The target is an RRM domain-containing protein from Leptospira, and the sequence used here may be only one domain of it. RRM domains are a common fold in which two helices pack against a small sheet, and many of them bind RNA. Its sequence is: MFKEGEYLFATQEGVTEEELRTLFGEYEIIKLSPLIVRDRSFLLVVKNDPGLAAMENKVSAFGRIRYIERNQILQKYKTKP

The binder is a nanobody, numbered sequentially along the chain shown. Its site lies mainly on two helices of the target. One contributes Glu19, Thr22, Leu23, Glu26 and Tyr27; the other contributes Ala54, Asn57, Lys58, Ser60, Ala61 and Phe62. Val15, Pro50, Gly63 and Arg64 sit in loops at the edges. The surface is thus mixed, with greasy patches around Phe62 and Ala54, acidic residues on the first helix, and basic Lys58 and Arg64 nearby. Nothing here has been tested at the bench: structures and effects on binding alike come from computer models.

The starting nanobody is the first reference: QVQLQESGGGLVQAGGSLRLSCAASGNISSSDVMGWYRQAPGKEREFVAGIILTLTSYADSVKGRFTISRDNAKNTVYLQMNSLKPEDTAVYYCAAFVDSDNTLYWGQGTQVTVSS

In silico complex, binder last:
């Protein structure tokens, strides 16, 4: 289960916050904050969520994002009945 | 709704240069992401370079040798490829992610062959 409009992503070296706000700005950023600085990972919260497929396509077209995924509620640790 | 047409591919000797062009038609703006990918026979398609507004991005394998640029008046993106190596041989595809319809568009591809 995933939080609406929330993504976890990580960048390649040298990507600035200004560049990230440019890349994701169309979606109306509510929050962009570092999670693990040494990993260059971030929490992104947007108001106008295009969905994971669109988000993956956008970051793939730009290419400086190592991964992007939906922010999971802790249910990931409760897999397999 | 968006069409991409690559041009500029061909056969070139190692160490040589080529310039690829990708003309976009349809509803696209400078704030949409455009980029280049390539696919060699038997390999997965891989990212080469991307551009949004004035921001550029490159795969590590091409940094310092390839330059992406955009002419907004012509809705055209370019890939200047210098110091070409045989491992750069591939079909090069232009791609555009258009925010207005959340769609990733692809061109037909142009062959680049680098002989040693």
């Amino acid at each position: 289960m995933f939080k609406e409009g929330e993504y976890l992503f990580a960048t390649q070296e040298g990507v600035t916050e200004e560049e990230l706000r440019t890349l994701f700005g169309e979606y109306e950023i509510i929050k962009l904050s570092p999670l693990i600085v040494r990993d260059r990972s971030f929490l992104l919260v947007v108001k106008n969520d295009p969905g994971l497929a669109a988000m993956e396509n956008k970051v793939s077209a730009f290419g400086r994002i190592r991964y992007i995924e939906r922010n999971q509620i802790l249910q990931k640790y409760k897999t397999k009945p | 709704q968006v069409q991409l047409q690559e041009s500029g591919g061909g056969l070139v000797q190692a160490g040589g240069s080529l310039r690829l062009s990708c003309a976009a038609s349809g509803n696209i703006s400078s704030s949409d992401v455009m980029g280049w990918y390539r696919q060699a026979p038997g390999k997965e398609r891989e990212f080469v370079a991307g551009i949004i507004l004035t921001l550029t991005s490159y795969a590590d394998s091409v940094k310092g040798r390839f330059t992406i640029s955009r002419d907004n008046a012509k809705n055209t993106v370019y890939l200047q490829m210098n110091s070409l190596k045989p491992e750069d041989t591939a079909v090069y595809y232009c791609a555009a992610f258009v925010d207005s319809d959340n769609t990733l568009y692809w061109g037909q591809g142009t062959q680049v062959t680098v002989s040693s």

In its modelled complex, Val33 of CDR1 and Ile52 and Leu55 of CDR2 gather around the target's Phe62. In CDR3, Phe97 lies against Ala54, Asn57 and Lys58, while Asp99 forms a salt bridge with Lys58. Each variant below is compared with the reference of the moment, and a variant replaces that reference only where the text says so.

The opening variant carries two CDR2 mutations, G50F and S57Y. With them, predicted binding comes out much weaker than for the reference, which stays in place. In the reference, Gly50 lies only lightly against the target's Ala61 and Phe62, and Ser57 packs on Phe62 and Arg64. The model finds no dependable placement for the variant, so its new contacts cannot be read. Two large aromatic rings may simply need more room than two very small residues leave, but the pair does not show which mutation matters more.

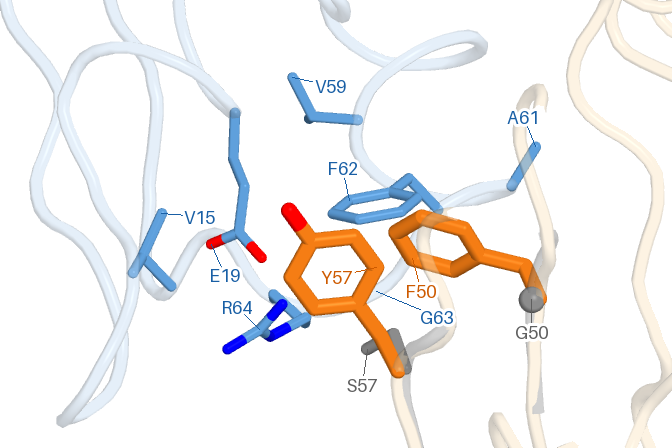
Close-up of G50F and S57Y laid onto the earlier design's pose, with old side chains in gray, new ones in orange and target residues, including Glu19, Ala61, Phe62 and Arg64, in blue. Only one of the repeated predictions is pictured each time, with dashes for its possible hydrogen bonds; a bond that most other predictions lack is treated as absent in the text.

The next variant combines L53F in CDR2 with N102Y in CDR3. What L53F and N102Y produce, where the target is concerned, is tighter binding, according to the model, and both mutations enter the reference. Leu53 has only a glancing contact with the target's Thr22; Phe53 packs on it properly. Asn102 rests on Ala54 alone, whereas Tyr102 covers Pro50 and Ala54, and its backbone hydrogen-bonds to Asn57. The neighboring Asp99 also comes to rest on Tyr27. The larger aromatic side chains probably help by covering more of the surface, though their shares cannot be separated.

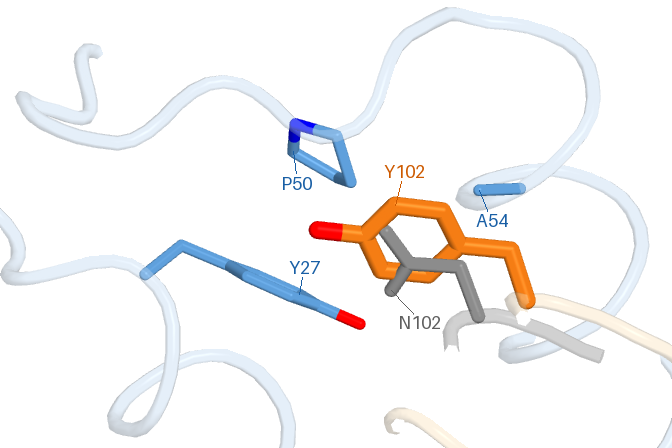
Close-up of N102Y, with the target's Tyr27, Pro50 and Ala54.

D99E lengthens an acidic CDR3 side chain without changing its charge. When D99E is applied, contact with the target should strengthen, and the mutation joins the reference. Asp99 already hydrogen-bonds to the target's Tyr27, packs on it and pairs with Lys58. Glu99 keeps all of this and also lies along Glu26. Elsewhere, Ser31 loses its contact with Glu26, and Ile52 its contact with Thr22. The extra length likely lets the acid reach more of the helix while holding its basic partner.

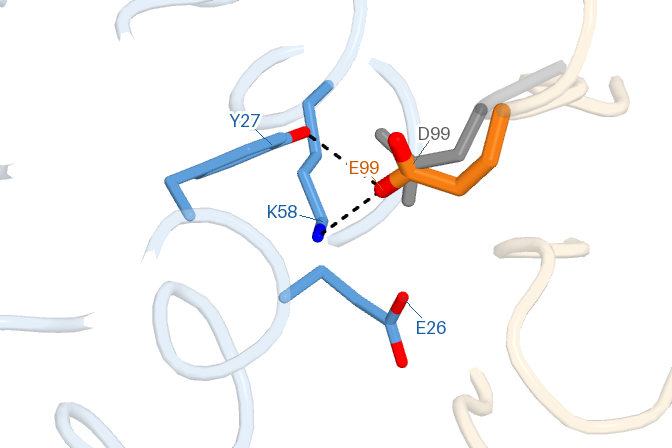
Close-up of D99E, with the target's Glu26, Tyr27 and Lys58.

L55I, in CDR2, is paired with T103P, in CDR3. Binding strength for the L55I and T103P variant seems far lower than for the reference in the model's estimate, and neither mutation is kept. The contacts do not explain this. Ile55 packs on the target's Glu19, Thr22 and Phe62 just as Leu55 does, residue 103 only grazes Asn57 before and after, and Ile52 even regains Thr22. Proline restricts the backbone, which may disturb CDR3, but this variant cannot confirm it.

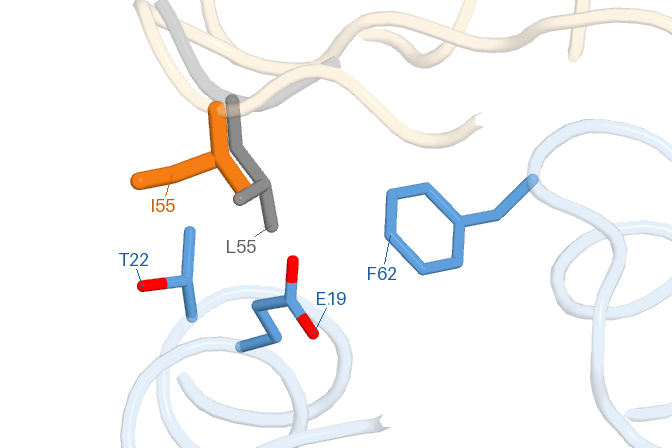
Close-up of L55I, with the target's Glu19, Thr22 and Phe62.

Two nonpolar CDR3 residues change together in F97V and L104D. With them, predicted binding comes out much weaker than for the reference, which is unchanged. Phe97 packs on the target's Ala54, Asn57 and Lys58, and Leu104 on Asn57 and Ala61. No trustworthy arrangement emerges for the variant, so nothing can be said of contacts made by Val97 or Asp104. The likely cost is the loss of nonpolar bulk at both positions, with a charge added at one.

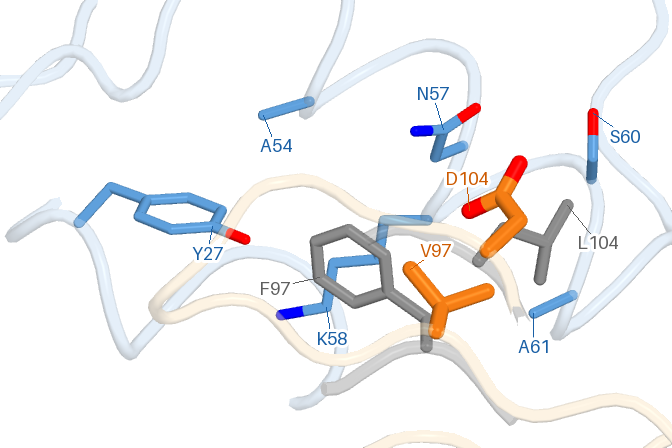
Close-up of F97V and L104D laid onto the earlier design's pose, with the target's Ala54, Asn57, Lys58 and Ala61 among the residues shown.

Y58W and F97W enlarge one aromatic residue in CDR2 and another in CDR3. What Y58W and F97W produce, where the target is concerned, is much weaker binding, by the model's reckoning, and the reference stands. Residue 58 only brushes the target's Arg64 in either form, and Trp97 still packs on Ala54, Asn57 and Lys58. The differences lie next door: Glu99 no longer lies against Glu26, and the backbone of Tyr102 loses its hydrogen bond to Asn57. Perhaps the bulk of Trp97 shifts its CDR3 neighbors, although Y58W changes at the same time.

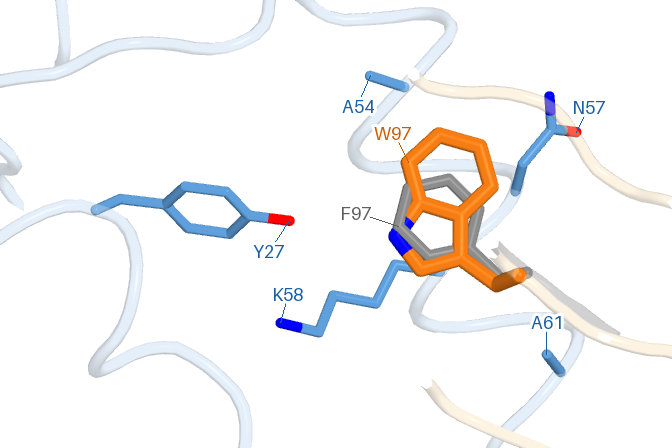
Close-up of F97W, with the target's Tyr27, Ala54, Asn57, Lys58 and Ala61.

E99Y and N102Y's reversal, Y102N, come together in CDR3. When E99Y and Y102N are applied, contact with the target should weaken greatly, so neither is carried forward. Tyr99 still packs on the target's Glu26 and Tyr27, and its side chain hydrogen-bonds to the backbone of Glu26, but the salt bridge with Lys58 is gone. Asn102 keeps Ala54 while losing Pro50 and the backbone hydrogen bond to Asn57. Ser31 gains a hydrogen bond to Glu26. Tyrosine's lack of a negative charge to offer Lys58 is a plausible cause, but the second mutation clouds the reading.

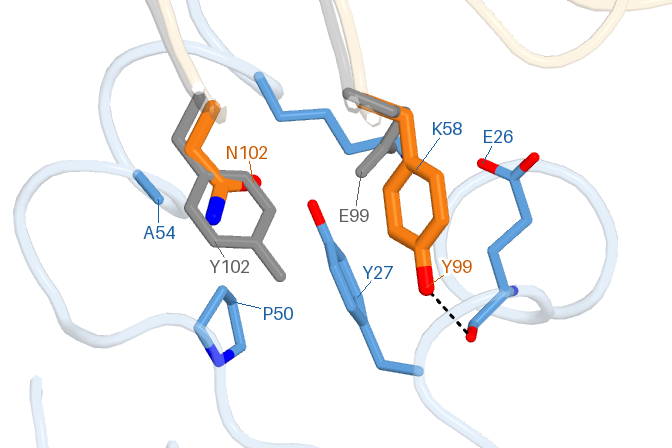
Close-up of E99Y and Y102N, with the target's Glu26, Tyr27, Pro50, Ala54 and Lys58.

E99Y on its own removes that ambiguity. Binding strength for the E99Y variant seems far lower than for the reference, again as a prediction, and Glu99 remains. This single mutation is therefore enough to cause a large predicted loss, whatever Y102N adds. The model does not settle on a placement for Tyr99, so its contacts are unknown. What is certain is that the acid able to pair with the target's Lys58 is missing.

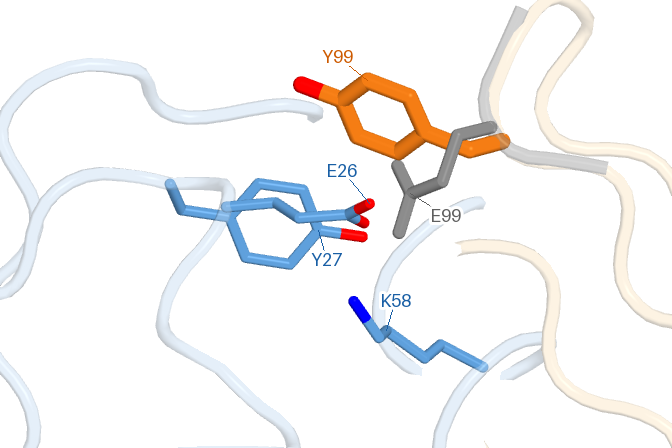
Close-up of E99Y, with the target's Glu26, Tyr27 and Lys58.

Three mutations then arrive at once: V33I and G35S in CDR1, and S57R in CDR2. With them, predicted binding comes out stronger than for the reference, and all three are carried forward. Ile33 keeps Val33's packing on the target's Lys58, Ala61 and Phe62. Ser35 adds a side-chain hydrogen bond to the backbone of Ala61, which Gly35 merely grazes. Arg57 retains Ser57's packing on Phe62 and Arg64, forms a salt bridge with Glu19 and hydrogen-bonds to the backbone of Phe62 and Gly63, despite lying near the like charge of Arg64. Around them, Ile52 regains Thr22, the backbone of Tyr58 hydrogen-bonds to Arg64, and Asp60 pairs with Arg64, while Phe97 loses Ala54. The added polar and charged contacts probably help, but no single mutation can claim the gain.

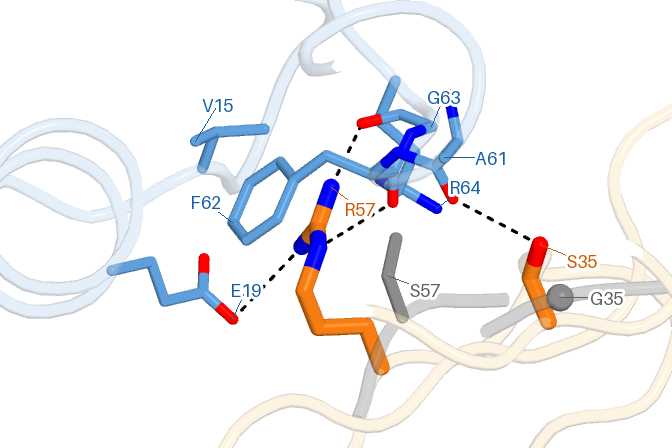
Close-up of G35S and S57R, with the target's Glu19, Ala61, Phe62, Gly63 and Arg64 among the residues shown.

I52F puts an aromatic ring at the center of CDR2. What I52F produces, where the target is concerned, is essentially unaltered binding, in the model's view, and Ile52 stays in the reference. Ile52 packs on the target's Thr22 and Phe62; Phe52 holds both and adds Leu23 and Lys58. Meanwhile Arg57 loses its salt bridge with Glu19 and its hydrogen bond to the backbone of Gly63, and Glu99 sits close to the like charge of Glu26. The wider packing and the lost polar contacts may roughly cancel.

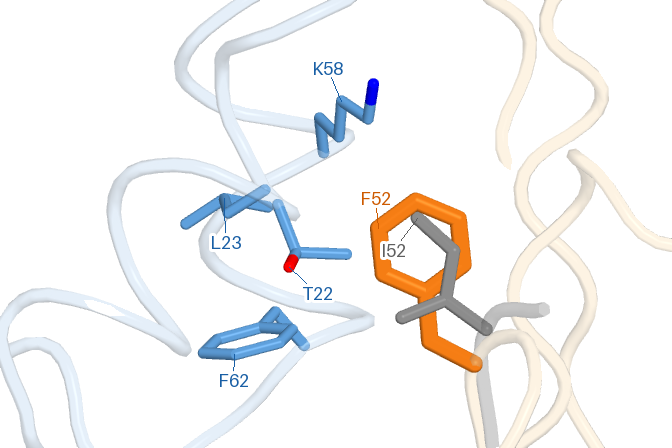
Close-up of I52F, with the target's Thr22, Leu23, Lys58 and Phe62.

L55S trades a nonpolar CDR2 side chain for a small polar one. When L55S is applied, contact with the target should persist at about the same strength, and the reference keeps Leu55. Leu55 packs on the target's Glu19, Thr22 and Phe62, while Ser55 just skims Glu19. Tyr37 gains a hydrogen bond to Ser60, and Arg57 drops the one to the backbone of Gly63. So much lost packing might be expected to cost more; the surrounding residues perhaps compensate, but the contacts do not settle it.

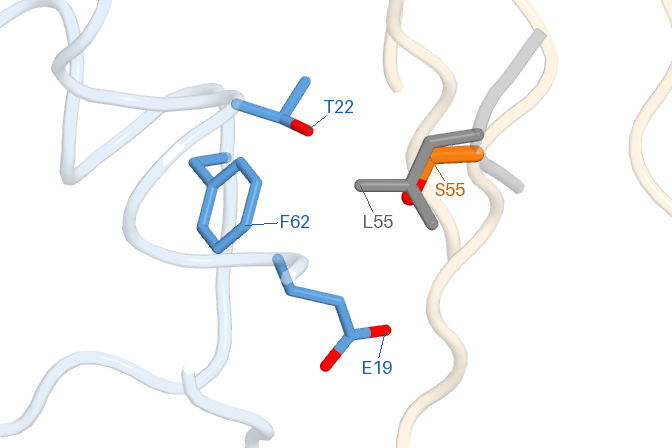
Close-up of L55S, with the target's Glu19, Thr22 and Phe62.

I33V in CDR1 is joined by E99N and Y102G in CDR3. Binding strength for the I33V, E99N and Y102G variant seems far lower than for the reference, on the model's evidence, and none is adopted. Val33 loses the target's Phe62 but keeps Lys58 and Ala61. Asn99 hydrogen-bonds to Glu26 and Lys58, yet has no charge for a salt bridge and leaves Tyr27. Gly102 preserves the backbone hydrogen bond to Asn57 but no longer covers Pro50 and Ala54. Arg57 also gives up its hydrogen bonds to the backbone of Phe62 and Gly63, while packing on Glu19; Phe97 regains Ala54. Lost charge and lost bulk both fit the result, without a way to divide the blame.

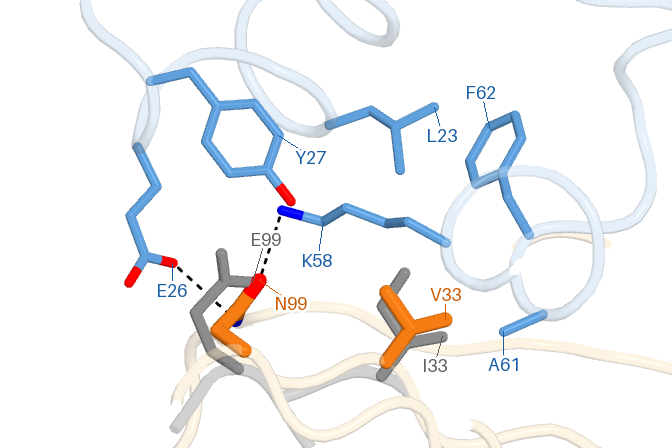
Close-up of I33V and E99N, with the target's Leu23, Glu26, Tyr27, Lys58, Ala61 and Phe62.

F53R and Y58R add two positive charges to CDR2. With them, predicted binding comes out weaker than for the reference, which is retained. Phe53 packs on the target's Thr22; Arg53 gives that up for a salt bridge with Glu26. The backbone of residue 58 still hydrogen-bonds to Arg64. Around them, Ile52 and Leu55 come away from Phe62, and Arg57 moves off Arg64 and onto Glu19. The new charge pair apparently does not repay the lost nonpolar packing.

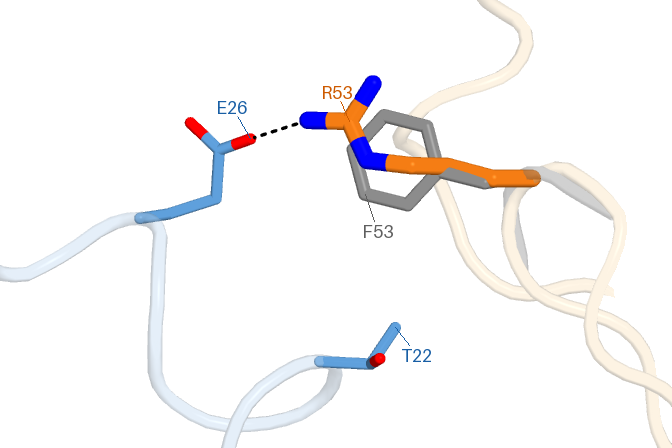
Close-up of F53R, with the target's Thr22 and Glu26.

S31W, in CDR1, is combined with Y102Q, in CDR3. What S31W and Y102Q produce, where the target is concerned, is much weaker binding, as modelled, and both are dropped. Ser31 has a slight contact with the target's Glu26, but Trp31 finds no lasting one. Gln102 keeps Ala54 and the backbone hydrogen bond to Asn57 but loses Pro50. Phe53 leaves Thr22, Leu55 leaves Phe62, and Arg57 swaps its salt bridge with Glu19 for packing alone. Tyr37 does gain a hydrogen bond to the backbone of Gly63. A bulky Trp31 without a resting place may disturb the loops, though Y102Q could contribute too.

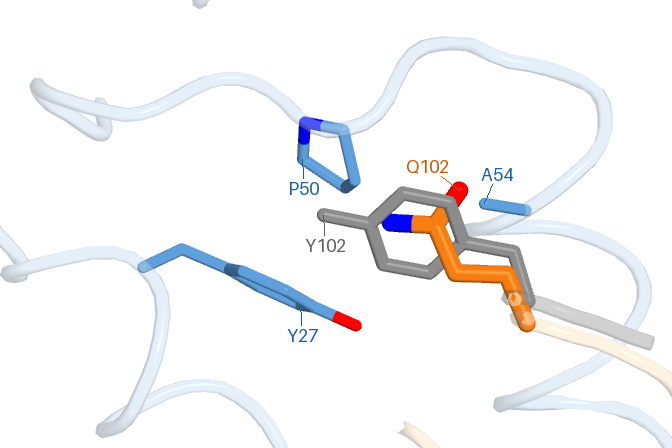
Close-up of Y102Q, with the target's Tyr27, Pro50 and Ala54.

F97P tests the central CDR3 aromatic residue alone. When F97P is applied, contact with the target should weaken greatly, so Phe97 stays. In the reference it packs on the target's Asn57 and Lys58. The variant yields no pose firm enough to interpret, but proline offers neither the aromatic ring nor the same bulk, which probably accounts for at least part of the loss.

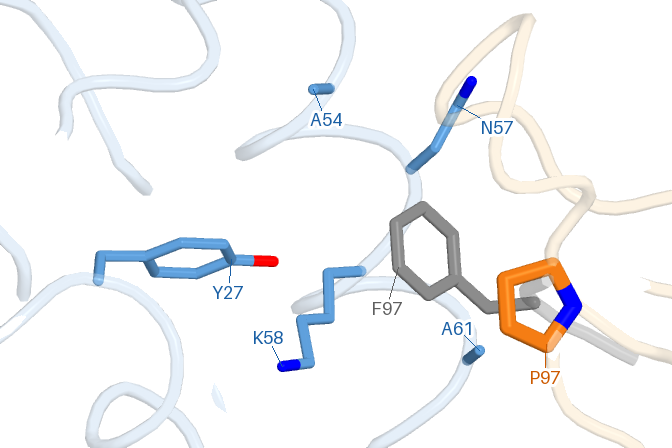
Close-up of F97P laid onto the earlier design's pose, with the target's Tyr27, Ala54, Asn57, Lys58 and Ala61.

A59I, in CDR2, accompanies another trial of Y102N. Binding strength for the A59I and Y102N variant seems far lower than for the reference, in computed terms, and the reference does not change. Residue 59 merely grazes the target's Arg64 in both forms. Asn102 keeps Ala54 and the backbone hydrogen bond to Asn57 but gives up Pro50. Leu55 also leaves Phe62, Asp60 loses its salt bridge with Arg64, and Glu99 no longer packs on Tyr27. The smaller, more polar Asn102 may cover the surface less well, but the bulk added by A59I is an equally open explanation.

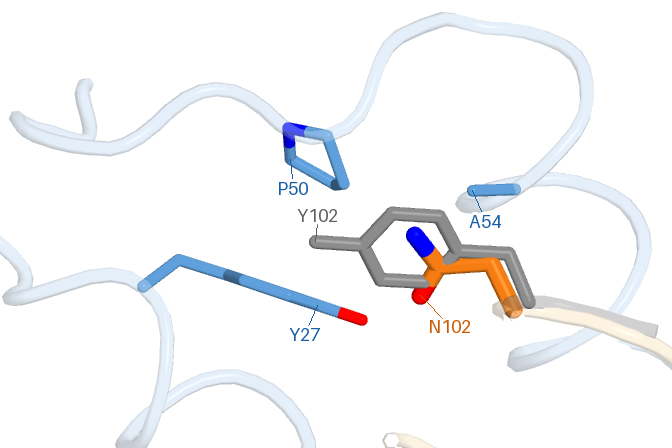
Close-up of Y102N, with the target's Tyr27, Pro50 and Ala54.

I52H and Y102L change one residue in each of CDR2 and CDR3. With them, predicted binding comes out about equal to the reference, and neither is carried forward. His52 packs on the target's Thr22 and Leu23 but leaves Phe62. Leu102 holds Pro50 and Ala54, with the backbone hydrogen bond to Asn57 intact. Arg57 gains packing on Glu19 and loses its hydrogen bond to the backbone of Gly63, while Leu55 leaves Phe62. Leucine's nonpolar bulk seems able to stand in for tyrosine here, at least alongside His52.

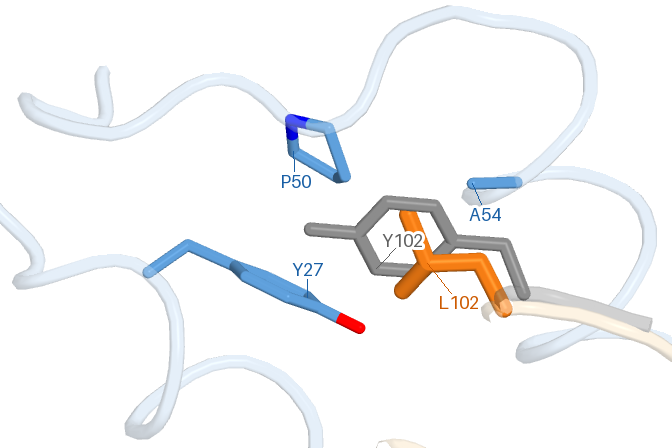
Close-up of Y102L, with the target's Tyr27, Pro50 and Ala54.

F97S replaces the same aromatic residue with a small polar one. What F97S produces, where the target is concerned, is much weaker binding, if the model is right, and Phe97 is kept. Once more the variant has no clear pose from which to read contacts. Serine cannot supply the broad nonpolar surface that Phe97 lays on the target's Asn57 and Lys58, which is the likeliest reason.

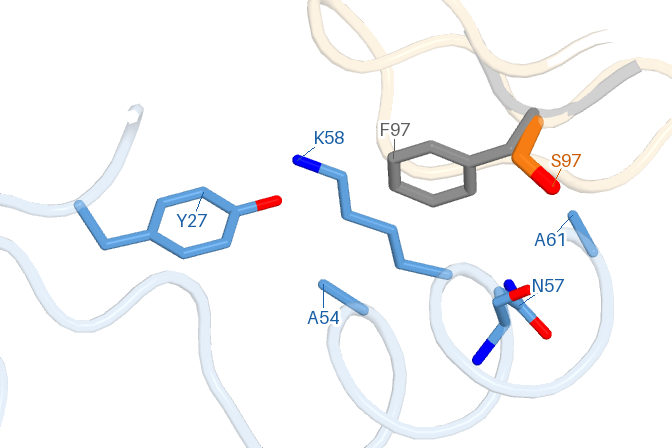
Close-up of F97S laid onto the earlier design's pose, with the target's Tyr27, Ala54, Asn57, Lys58 and Ala61.

S35M, A59Y and Y102L form a triple variant across the three CDRs. When S35M, A59Y and Y102L are applied, contact with the target should weaken greatly, and the reference remains. Ser35 hydrogen-bonds to the backbone of the target's Ala61, which methionine's side chain cannot replace. The model gives no reliable placement for any of the three new residues. Since Y102L is tolerated beside I52H, suspicion falls on the larger residues at 35 and 59, but this does not prove it.

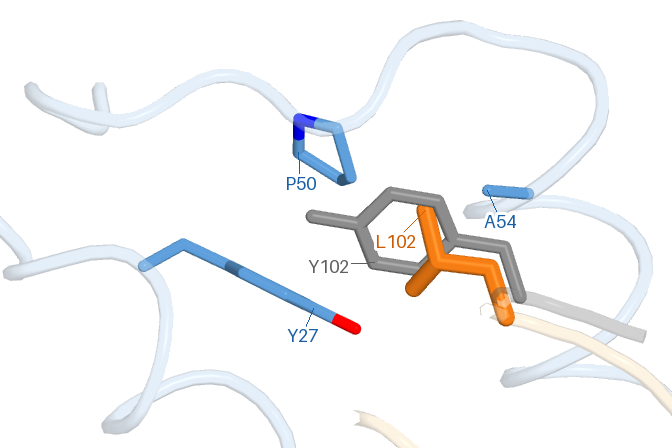
Close-up of Y102L, with the target's Tyr27, Pro50 and Ala54.

The overall best is therefore the reference carrying V33I, G35S, L53F, S57R, D99E and N102Y, predicted to bind far more strongly than the starting nanobody: QVQLQESGGGLVQAGGSLRLSCAASGNISSSDIMSWYRQAPGKEREFVAGIIFTLTRYADSVKGRFTISRDNAKNTVYLQMNSLKPEDTAVYYCAAFVESDYTLYWGQGTQVTVSS

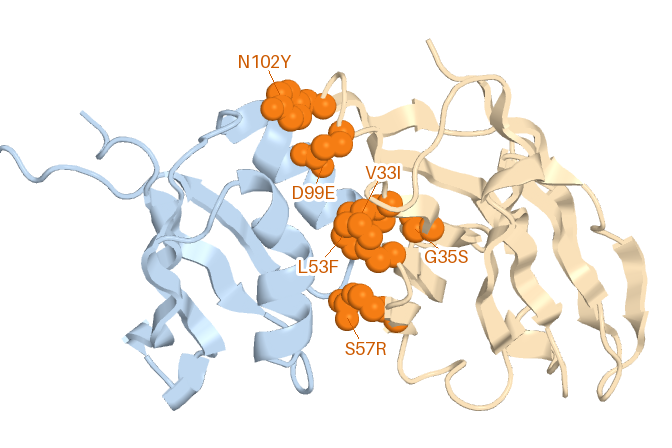
The whole final complex, with the target in pale blue, the binder in pale orange and the side chains that differ from the start as orange spheres.

Taken together, the predictions favor a binder that matches each part of this mixed surface in kind. CDR3 gives the clearest lessons. Position 97 wants phenylalanine against Asn57 and Lys58: proline and serine each fail alone, and valine and tryptophan fail in company. Position 99 wants an acid, preferably glutamate, to pair with Lys58 and reach Tyr27; tyrosine fails alone, and asparagine fails within a triple variant. Position 102 seems to want nonpolar or aromatic bulk over Pro50 and Ala54. Tyrosine serves well and leucine can, while asparagine, glutamine and glycine appear only in weaker combinations.

In CDR1 and CDR2, the favored set is isoleucine at 33 near Phe62, serine at 35 to hydrogen-bond with the backbone of Ala61, phenylalanine at 53 on Thr22, and arginine at 57 to pair with Glu19. These arrived in groups, so their separate worth is uncertain. Positions 52 and 55 look more forgiving: phenylalanine at 52 and serine at 55 each leave predicted binding about level. Tyr37, Phe47, Asp60 and Leu104 also touch the target, but only Leu104 is ever changed, and never alone.

The predictions advise against removing the ring at 97 or the negative charge at 99. They also urge caution, with less certainty, about large residues at 50 and 59, and about giving up the packing at 53 for a positive charge.